The target is a Sel1 repeat family protein from Ectothiorhodospiraceae.

Target sequence: MAQAAYAIGRRYEMGDGVAMQMETAARFYRQAALRGLPEAQHALGFLHATGQGVPRSNELAVSWLQQAAENGHAEAQHNLGVMYAEGRGVEVDYQTAVKWFYQAAINGCGPAREWLESRSDEAITVG

Starting binder sequence: MKKLTKEEVKALLDKAMELAAEYRANRAKAEDPNDEEAKRKVRSLAGQMEYIYPILIPALGKPL

The two are predicted to dock like this:
Amino acid sequence: MAQAAYAIGRRYEMGDGVAMQMETAARFYRQAALRGLPEAQHALGFLHATGQGVPRSNELAVSWLQQAAENGHAEAQHNLGVMYAEGRGVEVDYQTAVKWFYQAAINGCGPAREWLESRSDEAITVG
Amino acid sequence: MKKLTKEEVKALLDKAMELAAEYRANRAKAEDPNDEEAKRKVRSLAGQMEYIYPILIPALGKPL
Repeated sequence: MAQAAYAIGRRYEMGDGVAMQMETAARFYRQAALRGLPEAQHALGFLHATGQGVPRSNELAVSWLQQAAENGHAEAQHNLGVMYAEGRGVEVDYQTAVKWFYQAAINGCGPAREWLESRSDEAITVG
Repeated sequence: MKKLTKEEVKALLDKAMELAAEYRANRAKAEDPNDEEAKRKVRSLAGQMEYIYPILIPALGKPL
């Protein structure tokens, strides 16, 4: 079951009842992510972005975050927005970043709302 | 395009976030299949947010 694999991955990531093993956590997250669980797709994307338990790859991070974001995961939508705003694993694209931050904010993500508000402070006035 | 001032963009974003909060609250009520009023309100709120969305994309998405 995808939720069971995700829960086991969380235990290895946190060292809860087992020794912390990030490679093992990533492996369980991958099982759940392949079955479409957005929380696992988000977790695995994060591990690829940081190189924890897997080789660091911004491209793989974007790929997994994209799937989680398309499945409505608000934090993944926010994180994907960051990837586009900063050009991590993709070319910088502020309009795509705004699209994902807006979606995350609609889903209740406070940091995404804060990012949009920060951009409005620097919005175009006179060209 | 020079349609909006900074203050107007902020006001429009504030309005969008207010609509989003109402949308989330009414989405929960619309889970009741018999609450047609909540379902209609969800569609109306979604429409208003979709109207605002294309205005905000270019205003907030320009390079600094």

Every complex described here was modelled, and every verdict on binding was computed from those models; nothing was measured at the bench.

The first round paired two replacements in the binder's first helix, L13A and R24A. Together they were predicted to be deleterious, so the starting design remained the current lead. L13 had packed on the target's L116 and E117, while R24's side chain had hydrogen-bonded to the backbone of the target's A105 and I106 and rested on G108. The model settled on no reliable pose for the variant, so its new contacts can't be read. Alanine is too short to replace either side chain's reach, which probably hurt, though the two losses can't be separated.

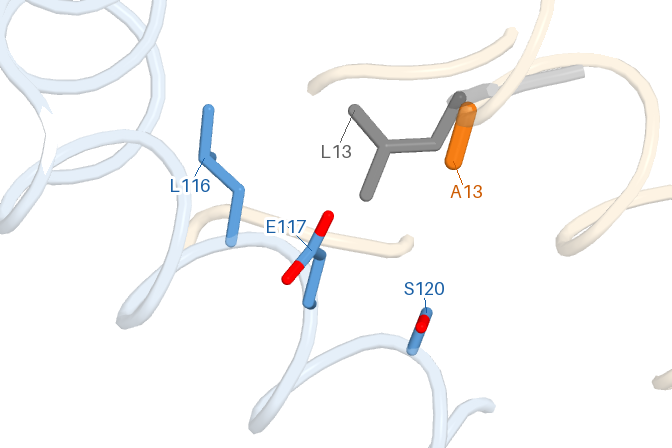
L13A laid onto the earlier design's pose, with the old side chain gray, the new one orange and the target's L116, E117 and S120 blue. Here and below, any dashes link polar atoms that lie close in one sampled model; the discussion ignores those that don't recur across predictions.

Round two tried A16S, in the first helix, with G61A, in the loop near the binder's C-terminus. The pair ranked better, and both replacements were carried forward. A16 had packed on the target's Y102; S16 still did, and added a hydrogen bond to it. G61 had made only slight contact with the target, whereas A61 packed on Q95 and V98. The added methyl group probably gave the loop a little more nonpolar surface to offer, but the pairing leaves the credit open.

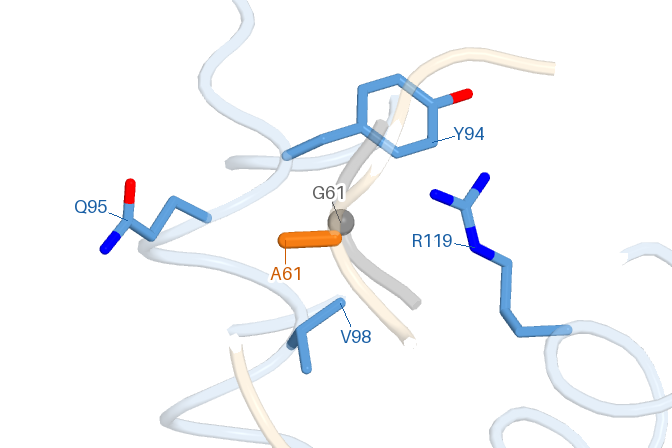
G61A beside the target's Y94, Q95, V98 and R119.

Next came K2L, near the N-terminus, and A59I, in the second helix. This variant ranked far worse, and the current lead stood. Neither position had much to lose: K2 only grazed the target's V126, and A59 had no steady contact. With no dependable pose for the variant, the contacts don't explain the size of the drop.

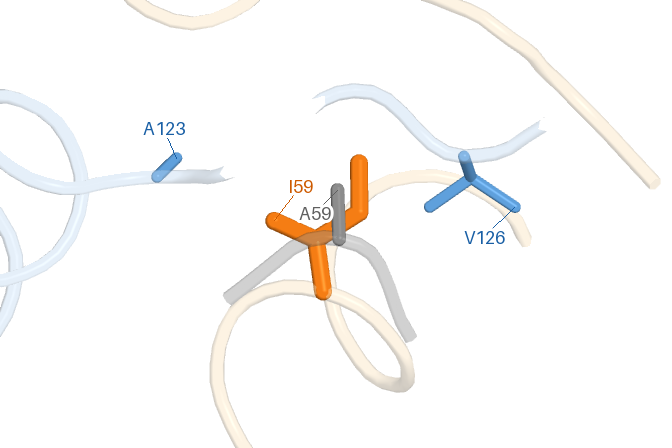
A59I laid onto the earlier design's pose, near the target's A123 and V126.

Round four replaced K10, in the first helix, and the newly placed A61: K10V and A61S. The combination was predicted to be strongly deleterious and was dropped. K10 had sat lightly against the target's S120 and D121, and A61 had packed on Q95 and V98. Valine removes a positive charge close to the acidic D121, a likely cost; serine also puts a polar group where a methyl had packed. No trustworthy pose emerged to show which mattered more.

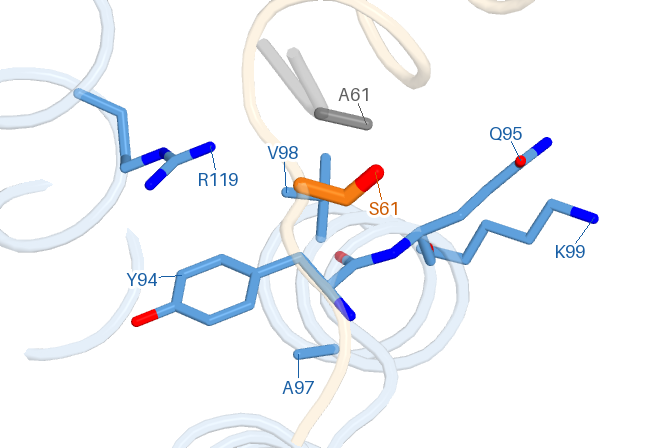
A61S laid onto the earlier design's pose, with the target's Y94, Q95, A97, V98, K99 and R119.

K10 was tested again in round five, as K10Q, alongside D14K one helical turn further on. The result ranked far worse, and the lead was unchanged. D14 had formed a salt bridge with the target's R113, although it also lay near the like-charged E117. Lysine reverses that charge and would face R113 with another positive group, a plausible reason for the fall. K10Q also gave up a positive charge, so the blame may be shared. The variant's own contacts could not be modelled with confidence.

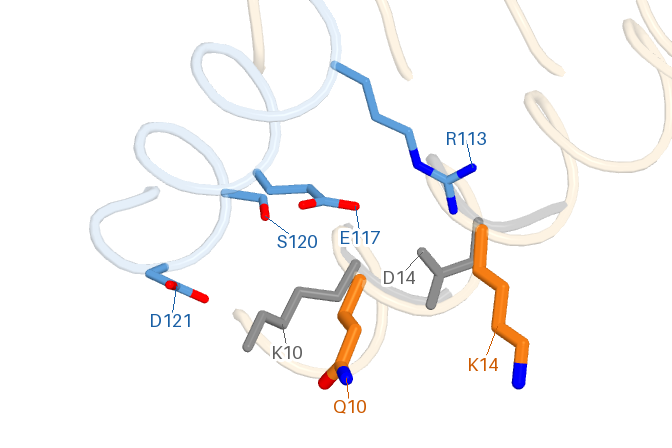
K10Q and D14K laid onto the earlier design's pose, with the target's R113, E117, S120 and D121.

Round six combined L4Y, in the N-terminal loop, with M17L, in the first helix. It was predicted to be strongly deleterious, and neither replacement was kept. L4 had only brushed the target's T125, but M17 had packed on Y102, A105 and R113. Leucine is also nonpolar and not much different in size, so chemistry alone doesn't make the loss obvious. The variant's pose was too uncertain to help.

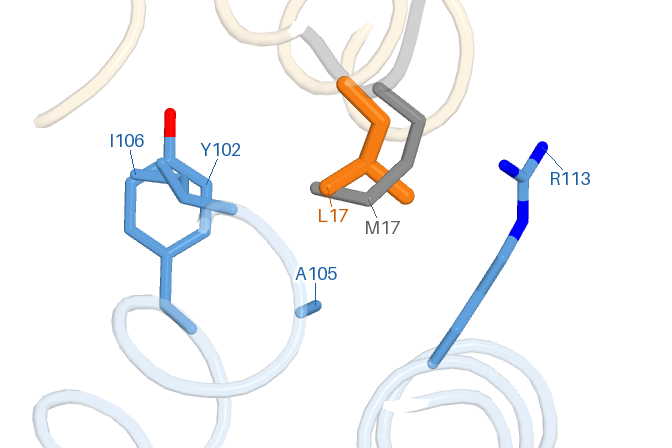
M17L among the target's Y102, A105, I106 and R113.

The seventh round brought R24T, in the first helix, and L64V, at the C-terminal end. The pair ranked worse, and the lead held. R24's side chain had hydrogen-bonded to the backbone of the target's I106 and packed on N107, while L64 had packed on R119 and E122. Threonine is polar but much shorter than arginine, so it probably couldn't reach as far. That remains an inference, since no firm pose was obtained and L64V changed too.

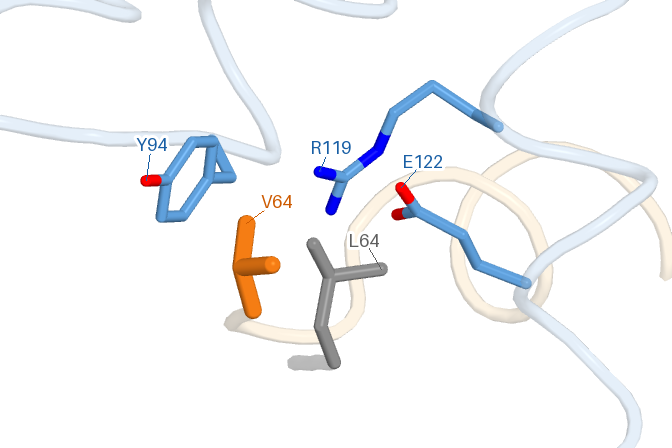
L64V near the target's Y94, R119 and E122.

Round eight made Y53H, in the second helix, and L64K, at the last residue. It was predicted to be beneficial, and the current lead took on both. H53 kept the packing on the target's Y102 that Y53 had made. K64, by contrast, touched R119 only lightly, where L64 had packed on both R119 and E122. A61 gained contact with Y94, but R24, L56 and I57 each lost some packing. The contact changes don't clearly account for the gain; a charged residue may simply suit the chain end better than a greasy one.

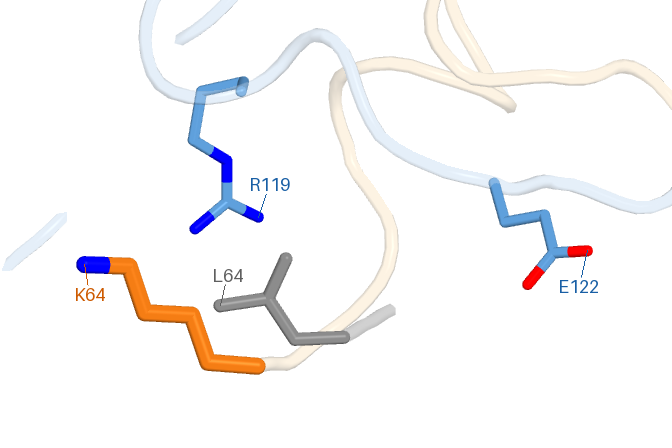
L64K near the target's R119 and E122.

In round nine position 53 changed back, as H53Y, together with P54I beside it in the second helix. This ranked better again, and both were carried forward. Y53 packed on the target's K99 as well as Y102, while position 54 had no steady contact before or after. The pose also shifted: K3 now packed on D121, and L4 gained backbone hydrogen bonds to the same residue. Tyrosine's larger ring may explain the wider contact at 53, but P54I could have contributed to the shift.

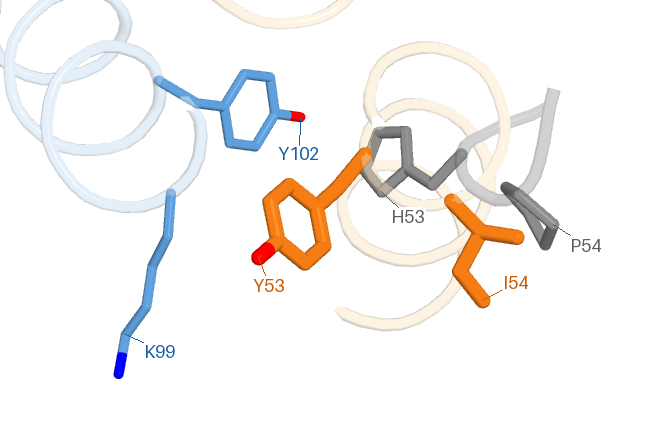
H53Y and P54I, with the target's K99 and Y102.

Round ten returned position 16 to its original residue with S16A and trimmed the second helix with I57V. The pair was predicted to be beneficial, and both joined the lead. A16 still packed on the target's Y102 but gave up the hydrogen bond S16 had made there. V57 held the same contact with Q95 as I57, using a smaller side chain. The lost hydrogen bond evidently wasn't essential in the model, perhaps because a small nonpolar residue suits the face of Y102 well enough. Which replacement helped is unresolved.

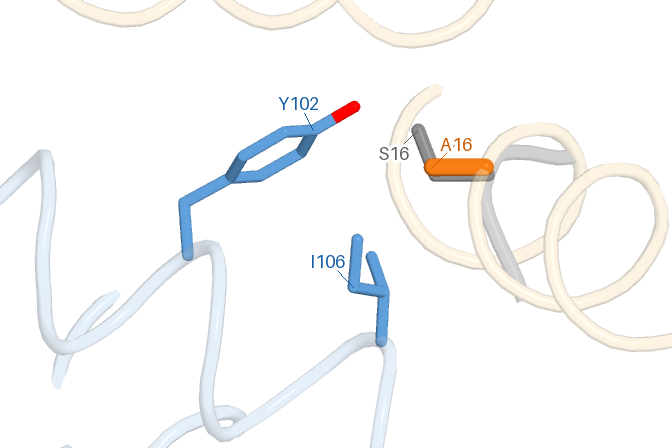
S16A beside the target's Y102 and I106.

Round eleven tested K6V, in the first helix, and M49F, in the second. Together they ranked far worse and were set aside. K6 had packed on the target's E117, and V6 lost that contact, though its backbone still hydrogen-bonded to S120. F49 kept the backbone hydrogen bond to Y102 that M49 had made. Elsewhere, R24 lost its hydrogen bond to I106, and K62 lost its salt bridge with D121. Valine's shorter side chain probably explains the missing E117 contact, but not necessarily the whole decline.

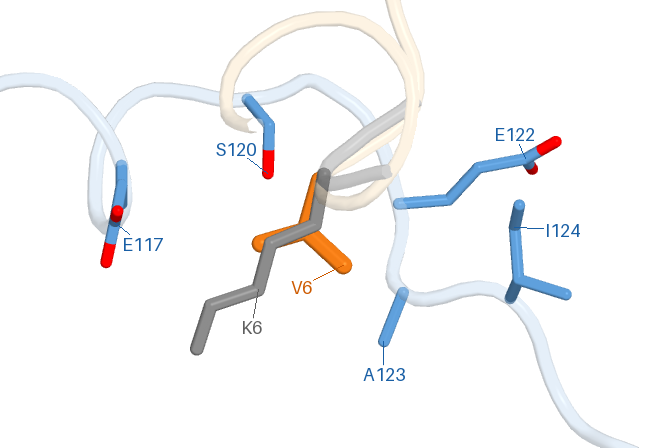
K6V near the target's E117, S120, E122, A123 and I124.

Position 6 was tried again in round twelve, this time as K6L, with T5S next to it. The pair was predicted to be neutral, so the lead was left as it was. L6 still packed on the target's E117, but the backbone hydrogen bond to S120 disappeared, and K62 lost one to the backbone of R119. S5, like T5, made only light contact. Leucine is long enough to cover E117 without lysine's charge, which may be why this version was tolerated.

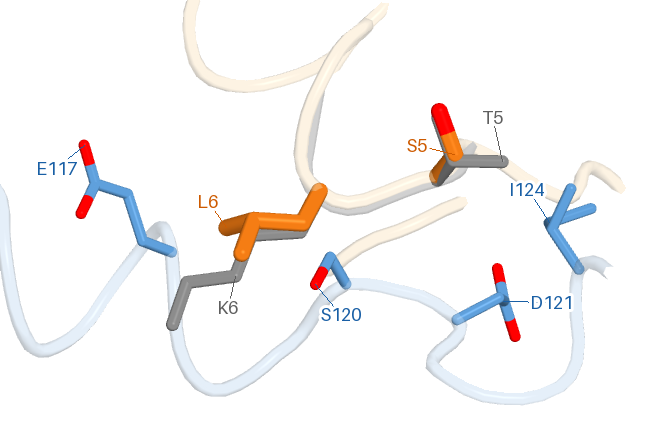
K6L and T5S near the target's E117, S120, D121 and I124.

Round thirteen put an acid at position 13, L13D, and removed the charge at the C-terminus, K64Q. The variant ranked far worse and was rejected. L13 had packed on the target's Y102, R113 and L116; K64 had packed on R119, its side chain hydrogen-bonding to the backbone of S118. Placing a charged group against the greasy L116 is a likely penalty, even with R113 nearby. No reliable pose was found, and K64Q may have added to the damage.

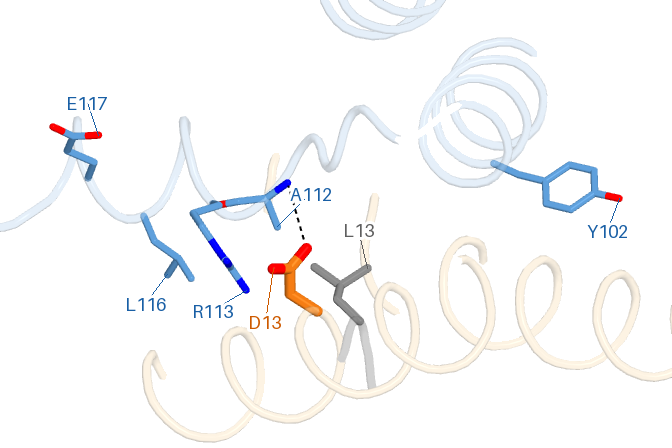
L13D among the target's Y102, A112, R113, L116 and E117.

Two neighbours in the second helix changed in round fourteen: Y53F and L56Y. They were predicted to be strongly deleterious, and the lead was retained. F53 still packed on the target's K99 and Y102, and Y56 added L116 to L56's contact with Y102. Yet the pose shifted, and K3 and L4 lost their contacts with D121. The bulkier side chain at 56 may have disturbed the fit, so more local contact did not mean a better design.

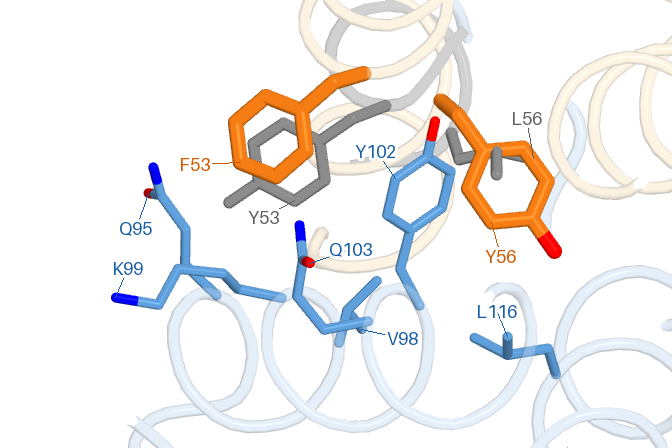
Y53F and L56Y among the target's Q95, V98, K99, Y102, Q103 and L116.

Round fifteen paired K3N, in the N-terminal loop, with V57I, which restored the original isoleucine. This ranked worse, and neither was kept. K3 had packed on the target's D121; N3 had no steady contact. I57 packed on Q95 just as V57 had. Losing a positive charge beside an acid is a plausible reason for the setback, though V57I can't be cleared.

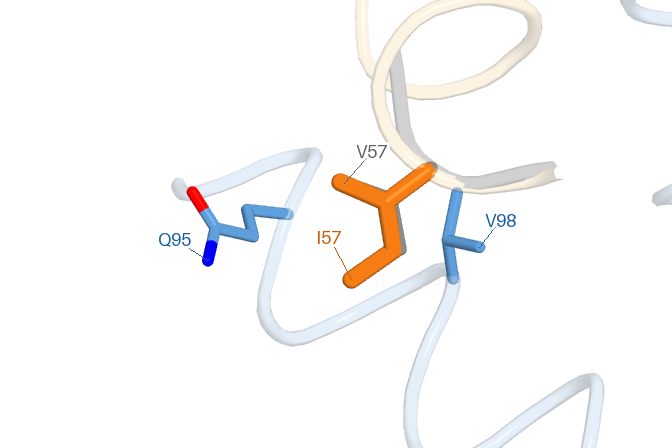
V57I beside the target's Q95 and V98.

In round sixteen both replacements added nonpolar bulk or branching: M49I, in the second helix, and A61L, in the C-terminal loop. The result ranked far worse, and the lead stayed put. I49 kept the backbone hydrogen bond to the target's Y102 and packed on it too, while L61 extended A61's contacts with Y94 and Q95 to V98. K6 even gained a salt bridge with D121. Against that, K3 and L4 lost their hold on D121. The larger side chain at 61 may have upset the fit, but its local contacts alone would not predict such a fall.

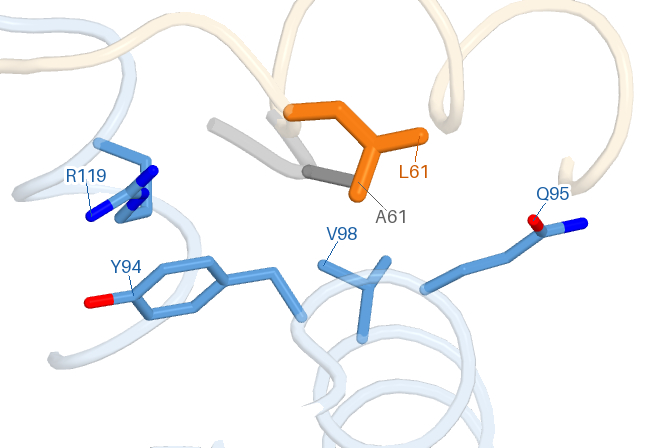
A61L among the target's Y94, Q95, V98 and R119.

Round seventeen replaced two neighbours in the first helix, V9S and K10F. They were predicted to be strongly deleterious and went no further. V9 had packed on the target's E117 and S120; K10 had packed on E117, with its backbone hydrogen-bonded to R113. Phenylalanine removes a positive charge beside acidic E117, and serine gives up nonpolar surface, so either could have hurt. The model offered no firm pose to decide between them.

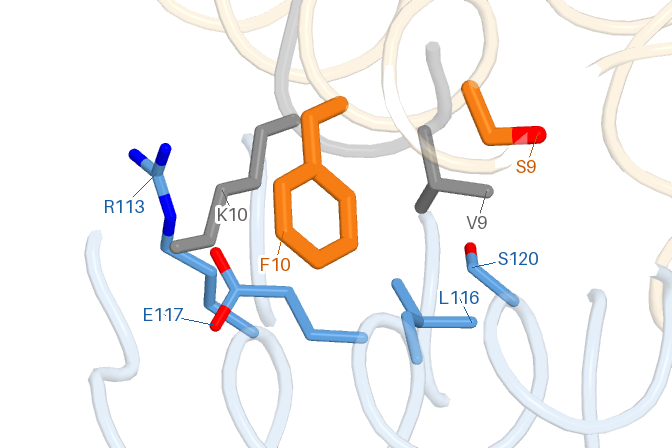
K10F and V9S near the target's R113, L116, E117 and S120.

The best design overall was therefore the lead from round ten, predicted to be far better than the start. It differs by four replacements, P54I, I57V, G61A and L64K; positions 16 and 53 ended on their original residues.

Best design sequence: MKKLTKEEVKALLDKAMELAAEYRANRAKAEDPNDEEAKRKVRSLAGQMEYIYIILVPALAKPK

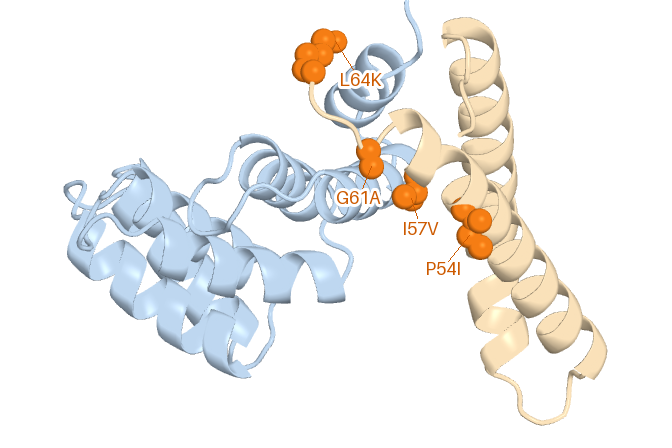
The whole complex, with the target pale blue, the binder pale orange and the side chains that differ from the start shown as orange spheres.

For this target, the predictions favor a first helix that pairs nonpolar packing with well-placed charge. L13 should stay nonpolar and long enough to reach the target's Y102, R113 and L116, since rounds with alanine or aspartate there both ranked worse. Lysine is the safest choice at 10, near E117, and an acid at 14, facing R113. R24 appears to need its length to reach the backbone of I106. Position 6 seems more flexible: leucine was tolerated, while the round with valine did badly.

On the second helix, an aromatic residue at 53 suits Y102, with tyrosine also covering K99. Valine at 57 is enough to pack on Q95, and L56 and M49 are best left alone. In the C-terminal loop, position 61 favors small, nonpolar alanine over serine or leucine, and position 64 favors lysine. At the N-terminus, K3 and L4 are worth preserving for their contacts with D121.

What to avoid is losing charge near the target's acids, reversing it beside R113, or adding bulk merely to gain local contacts. Because the replacements were tested in pairs, these remain leanings for single positions, not settled rules.